# Side-chain preferences of a minibinder against NrdI

Target, NrdI from *Rhizobium johnstonii*: MGLIVYYSSRSENTHRFVAKLGLRAARIPPSGAAGAFHIREPFVLIVPTYSGDGGKGAVPKQVIRFLNDAENRGHIRGVIAAGNSNFGETYGLAGDVVSQKCQVPYLYRFELLGTEADVANVKHGMERFWTREHL

Starting minibinder, 77 residues: MSMPEEVEEAARRAVETMRKAGEENKTEEAFKLDAPVNQELLKELHKAYDRIRKLIEEGGPAMYALFVDLTRKFRAQ

Predicted complex (target, then binder):
Amino acid sequence: MGLIVYYSSRSENTHRFVAKLGLRAARIPPSGAAGAFHIREPFVLIVPTYSGDGGKGAVPKQVIRFLNDAENRGHIRGVIAAGNSNFGETYGLAGDVVSQKCQVPYLYRFELLGTEADVANVKHGMERFWTREHL
Amino acid sequence: MSMPEEVEEAARRAVETMRKAGEENKTEEAFKLDAPVNQELLKELHKAYDRIRKLIEEGGPAMYALFVDLTRKFRAQ
């Protein structure tokens, strides 16, 4: 079974969503303990979307630092993003940026806290995604 | 086109767009997540993923399972 790596802002919305999954997870340090957080196994990233113009600023700085480390980058296998569907083109844009830059699938997108259906979908999708063929 | 076929088409477009973007991201400068992204490819990728999201909303867990299977298949190529 693979690992969830996630970032959550001070709102804790993403943290609460990840807790509902009940999957093995590691949290990117919110305070920017840069250089000390390394993942050495395959993972799927869950990231909130910040407002961004043309993708700039959509990905949290802590996630940027984490993924700019080539060792961490080499283990990402997919991305899931939290967003706000009312913003149209910026809805979940962090997932598009990560997908494009890291060449990984954008597996799922949910609003804010996510619904029970979102939790179930992500949980079942992760079980399916982490077959022996992906390990 | 059936809903499963629409999911497959959108997933294929997303993978093709990711591969094009990968050709542009090979330098150390382009590697950085905060380096400029190709806006045309970003919009194409966003459209493909937005279509998949809508199909999953309509088709439920079965369409999501199909999408996950397709991403595994296309990544292996």

The site centred on the target helix bearing D96 to K101 and the following loop and strand, through R109. The binder's first two helices lay against this stretch, their connecting loop reached target I64 and N68, and the third helix extended to target R128 and F129. All structures, and all gains, losses and neutral outcomes, were computed rather than measured. Each round was compared with the best design so far, called the parent, and every substitution was in the binder.

## 1. H46S + Y49W + R75K

H46S + Y49W + R75K was disfavored by the calculation. Serine lost the histidine's hydrogen bond to target D96. Tryptophan still bonded to target S99 but not to the Y106 backbone, and lysine gave up contact with target P105. Any of these losses could have contributed, and the starting design remained the parent.

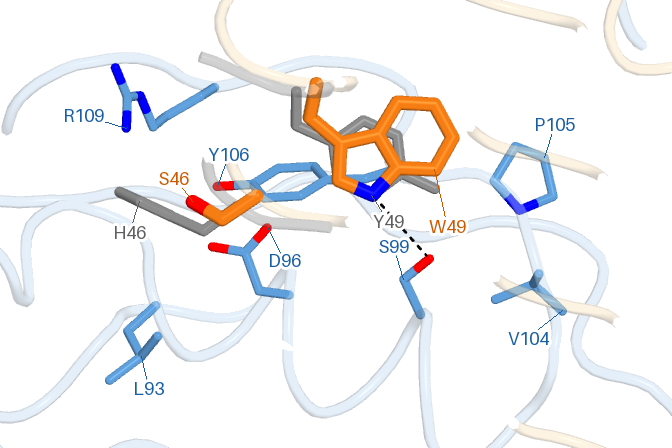
Y49W and H46S near target D96, S99 and Y106, with old side chains gray, new ones orange and target residues blue. In every panel, a dashed line is a polar contact in that particular model; some don't hold up in repeat predictions, and the text doesn't count them.

## 2. M18L

With M18L, the modelled interface improved, and the variant became the parent. In the first helix, methionine had rested against target S99, Q103, V104 and P105. Leucine retained the S99 contact, and its backbone hydrogen-bonded to Q103. The less flexible side chain may have helped position the backbone, compensating for reduced packing.

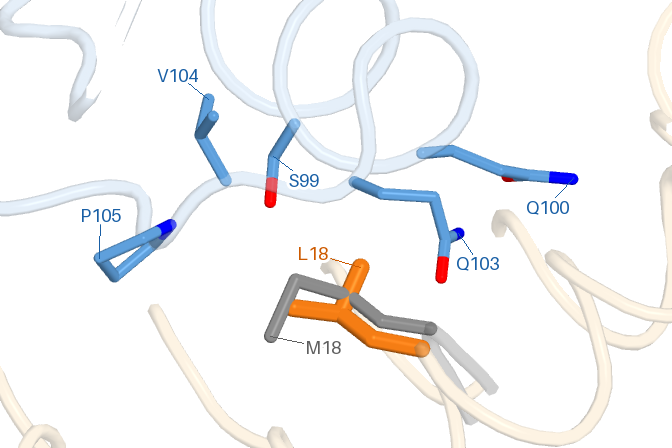
M18L beside target S99, Q103, V104 and P105.

## 3. L45N + Y49E + D69Q

L45N + Y49E + D69Q made binding far less likely, by the model, and was discarded. N45 exchanged packing against target S99 and Q100 for a hydrogen bond to D96. E49 lost the tyrosine's bonds to target S99 and Y106, while Q69 lost the salt bridge to target R128. Removing nonpolar bulk from the central helix was plausibly part of the cost.

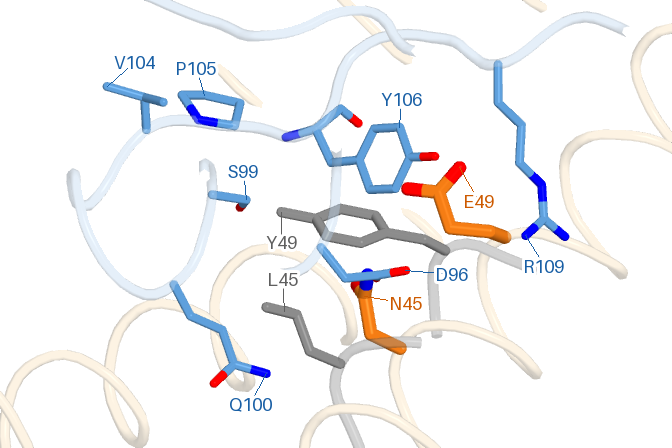
Y49E and L45N near target D96, S99, Q100 and Y106.

## 4. P61L

The modelled interface deteriorated with P61L, so proline stayed. This third-helix proline had only grazed target N121, whereas leucine lay against target H124. However, binder N25 and K32 lost hydrogen bonds to target Q100 and K101, respectively. Proline's rigidity may have mattered more than added hydrophobic contact.

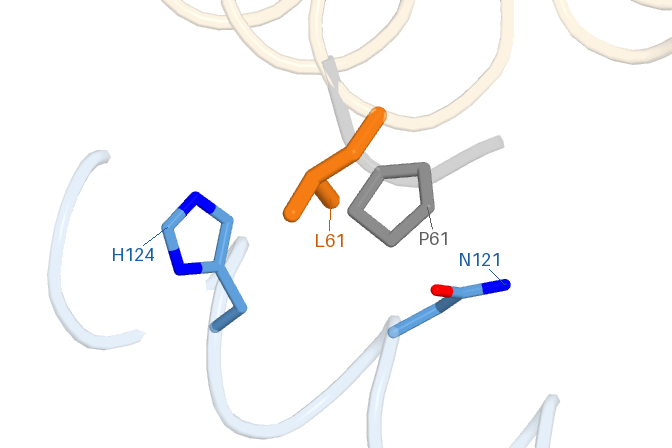
P61L beside target N121 and H124.

## 5. K32R + Y64F + R72F

K32R + Y64F + R72F was strongly favored by the calculation and carried forward. R32 preserved the lysine's contacts. F64 lost a hydrogen bond to the target L107 backbone but stayed against L107, Y108, N121 and G125. F72 gave up a bond to the target R128 backbone and extended its packing from F129 to R132 and E133. Nonpolar rings may suit this surface, although no substitution was tested alone.

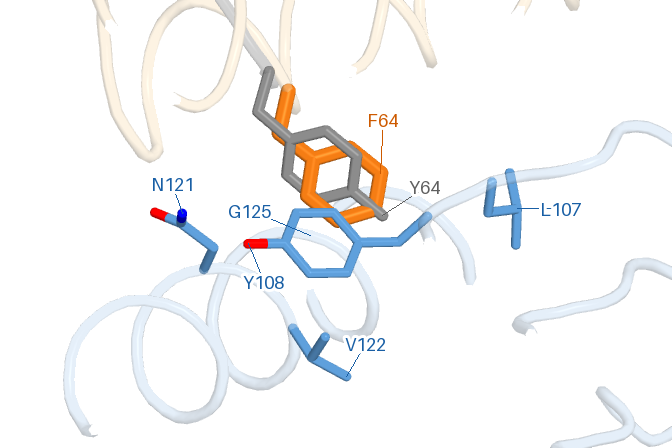
Y64F among target L107, Y108, N121 and G125.

## 6. E57Q

E57Q left the modelled interface essentially unchanged and was not kept. Neither side chain at this second-helix position made a lasting target contact, which probably explains why removing the charge mattered little.

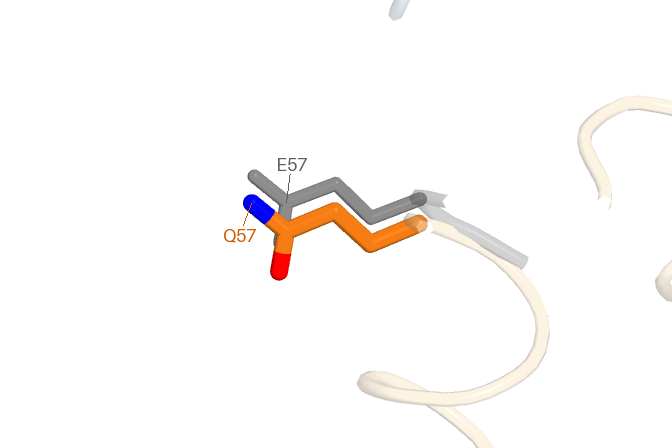
E57Q, with no target residue near enough to be drawn.

## 7. F31R + V68I + D69S

The calculation rated F31R + V68I + D69S about level with the parent, which was retained. R31 kept a backbone bond to target R73 but lost the ring's packing. I68 added contact with target G125, and S69 replaced salt bridges to target R128 and R132 with a hydrogen bond to R132. Gains and losses may have cancelled.

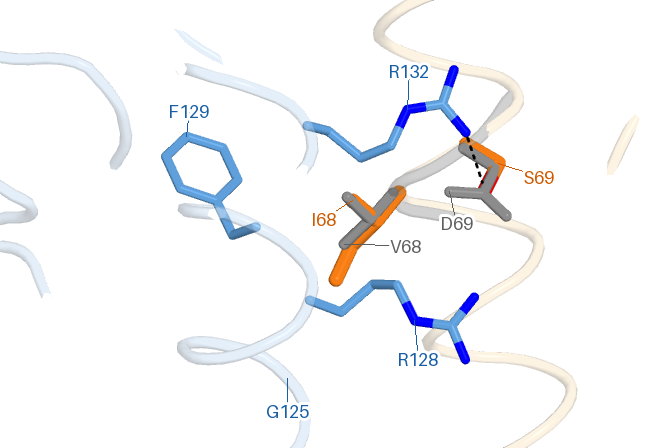
V68I and D69S near target G125, R128, F129 and R132.

## 8. D34S + D50L + F64W

With D34S + D50L + F64W, the modelled interface deteriorated sharply, and the parent stood. S34 lost a hydrogen bond to target N68 and most contact with I64, while L50 could not form a salt bridge with target R109. W64 gained contact with target V122 and a bond to the L107 backbone. The missing carboxylates, the larger ring, or both could have been responsible.

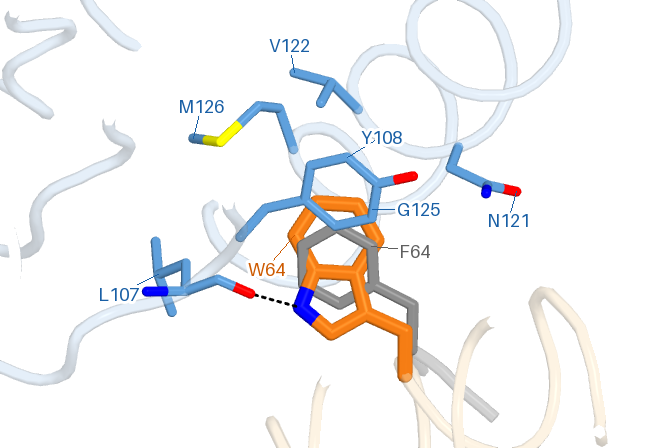
F64W among target L107, Y108, N121, V122 and G125.

## 9. L18V

L18V was about as likely to bind as the parent, by the model, and leucine stayed. Valine kept the backbone hydrogen bond to target Q103 and also leaned against that residue. Either branched side chain seemed compatible with this backbone interaction.

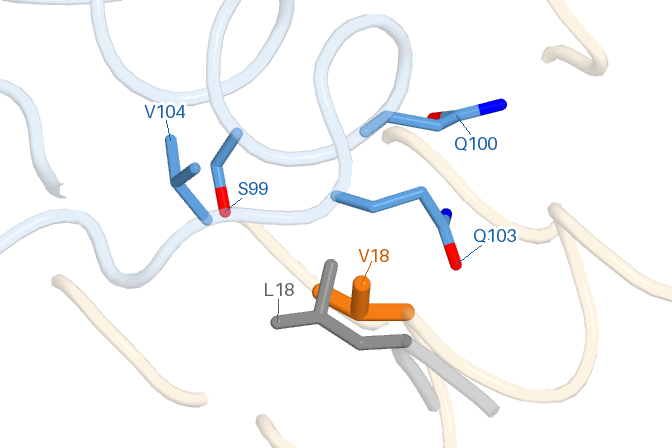
L18V near target S99, Q100, Q103 and V104.

## 10. F31D + L41I + I56H

F31D + L41I + I56H was disfavored by the calculation and set aside. D31 traded aromatic packing for a salt bridge to target R73, I41 settled against target Q100, and H56 added target N121 to its Y108 contact. Hydrogen bonds to target Q100 and K101 disappeared elsewhere, but the contacts did not clearly explain the decline.

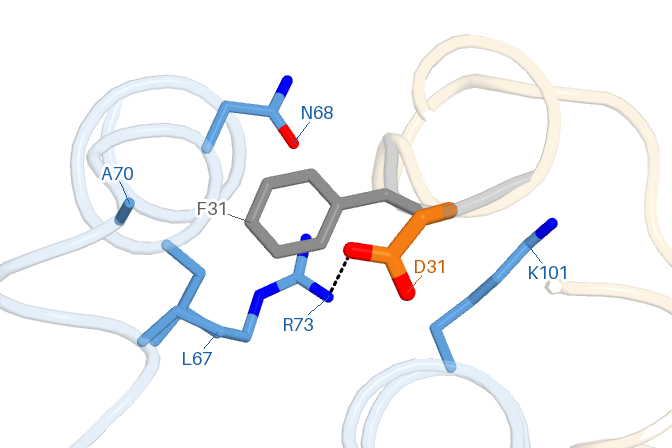
F31D beside target N68, A70 and R73.

## 11. L33F + Q39Y + R53Y

L33F + Q39Y + R53Y was much less likely to bind, by the model, and was dropped. In the loop, F33 reached target V97 and C102 but lost its backbone bond to N68. Y39 lost the hydrogen bond to target G54, and Y53 the salt bridge to target D118. The bulky rings may have disturbed the fit while removing polar interactions.

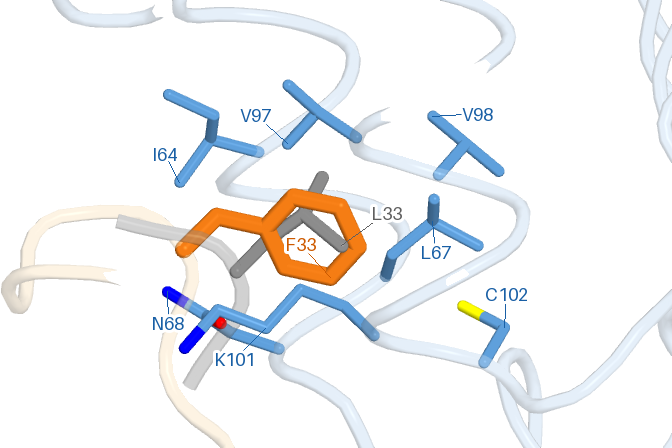
L33F among target I64, L67, N68, V97 and C102.

## 12. R53N

R53N was neutral in the calculation, leaving the parent in place. Asparagine lost the salt bridge to target D118 and the hydrogen bond to Y108, yet still touched Y108 and R109 and bonded to the R109 backbone. A positive charge therefore appeared dispensable here.

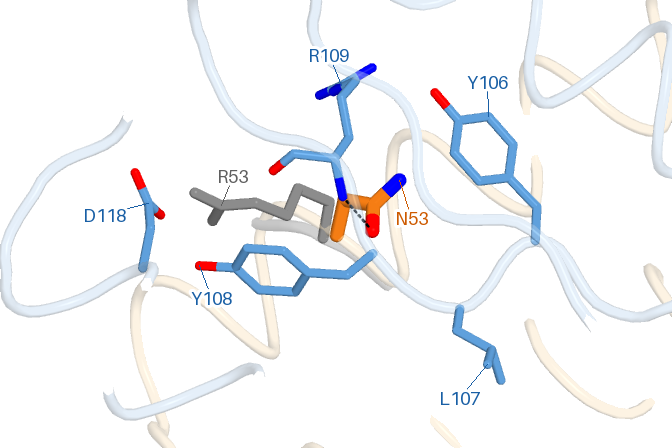
R53N near target Y108, R109 and D118.

## 13. R32T + L41Q + R53Y

R32T + L41Q + R53Y was heavily disfavored by the calculation and not retained. In the parent, R32 contacted target N68 and K101, L41 brushed target Q100, and R53 engaged target Y108, R109 and D118. The variant could not be placed reliably, so its contacts were unknown. R53Y had now appeared in two steep declines, but never alone.

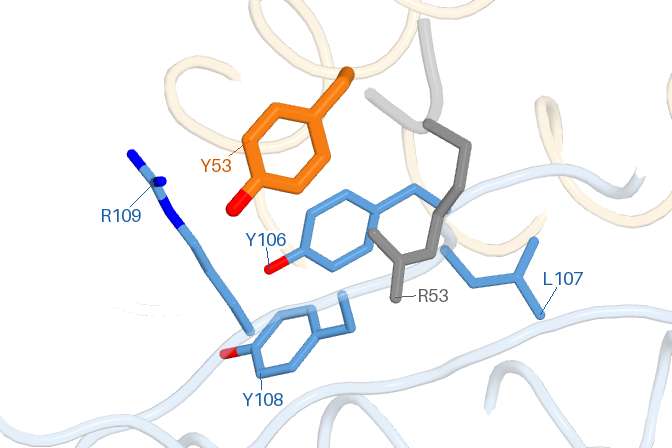
R53Y near target Y106, Y108 and R109, with the old binder superimposed on the new pose.

## 14. H46R

H46R made no appreciable difference to predicted binding, and histidine stayed. Arginine replaced the hydrogen bond to target D96 with a salt bridge and bonded to the target E89 and Y91 backbones. It also approached the positively charged target R109, whose repulsion may have offset those gains.

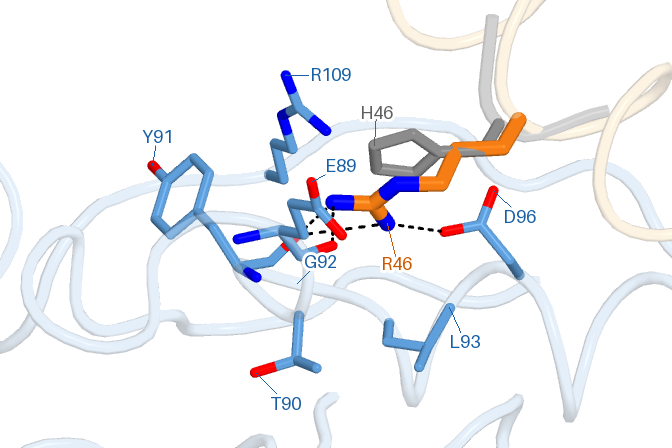
H46R among target E89, Y91, D96 and R109.

## 15. F31R + R53N + E57Q

With F31R + R53N + E57Q, the modelled interface improved slightly, giving a new parent. R31 made only marginal contact with the target. N53 held the target R109 backbone, while Q57 hydrogen-bonded to target Y108 and D118, former partners of binder R53. R53N and E57Q had each been neutral alone, so shortening residue 53 perhaps made room for Q57, though F31R may also have contributed.

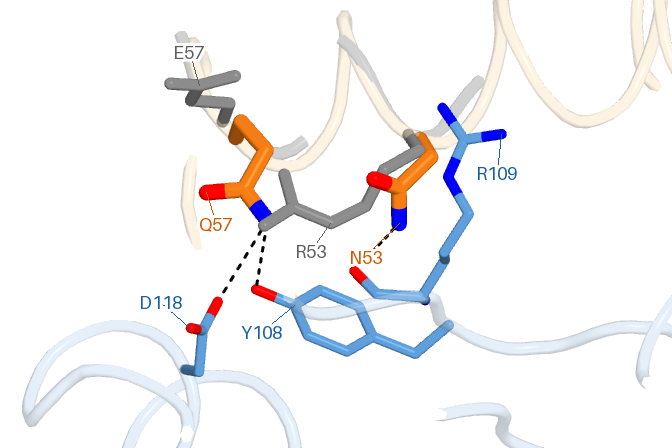
R53N and E57Q beside target Y108, R109 and D118.

## 16. A30Y

A30Y was neither favored nor disfavored by the calculation, and alanine was kept. Both loop residues bonded to target K101 through the binder backbone, and the ring added no steady contact, suggesting that the side chain mattered little.

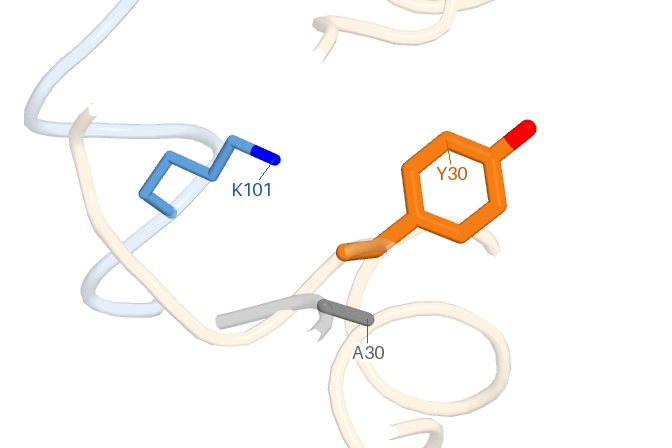
A30Y beside target K101.

## The resulting design and the target's preferences

The best design came from round 15: MSMPEEVEEAARRAVETLRKAGEENKTEEARRLDAPVNQELLKELHKAYDRINKLIQEGGPAMFALFVDLTFKFRAQ

It carried M18L + F31R + K32R + R53N + E57Q + Y64F + R72F and was far more likely to bind than the starting design, by the model, with a confidently predicted interface.

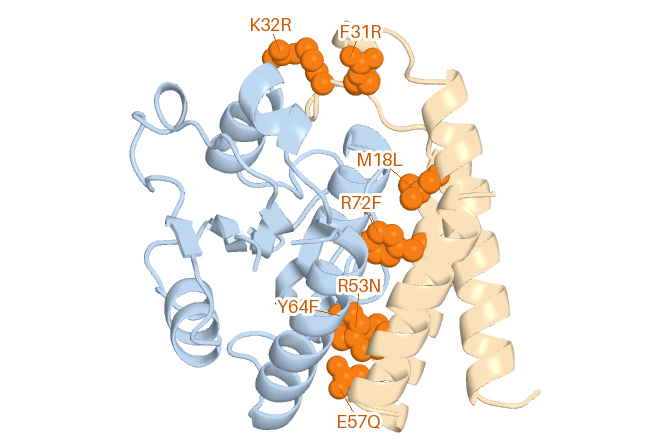
The final complex, with the target pale blue, the binder pale orange and side chains differing from the start as orange spheres.

The predictions favored nonpolar packing bordered by polar contacts. On the third helix, this meant phenylalanines at 64, against target L107 and Y108, and at 72, against target F129; both arrived with R32 in the largest gain. On the second helix, favored designs kept aliphatic L45 against target Q100, the ring and hydroxyl of Y49 at target S99 and Y106, and acidic D50 opposite target R109. Binder Q39 and H46 supplied hydrogen bonds, as did the amides at 53 and 57. In the loop, aliphatic L33 and acidic D34 engaged target I64 and N68. These assignments rested mostly on combined substitutions and remained inferences.

Single substitutions supported leucine or valine over methionine at binder position 18 and proline over leucine at 61, with some tolerance at 30, 46, 53 and 57. The predictions disfavored combinations that made position 45 polar, replaced Y49, removed the acids at 34 and 50, enlarged F64 to tryptophan, or placed aromatic rings at 33, 39 and 53.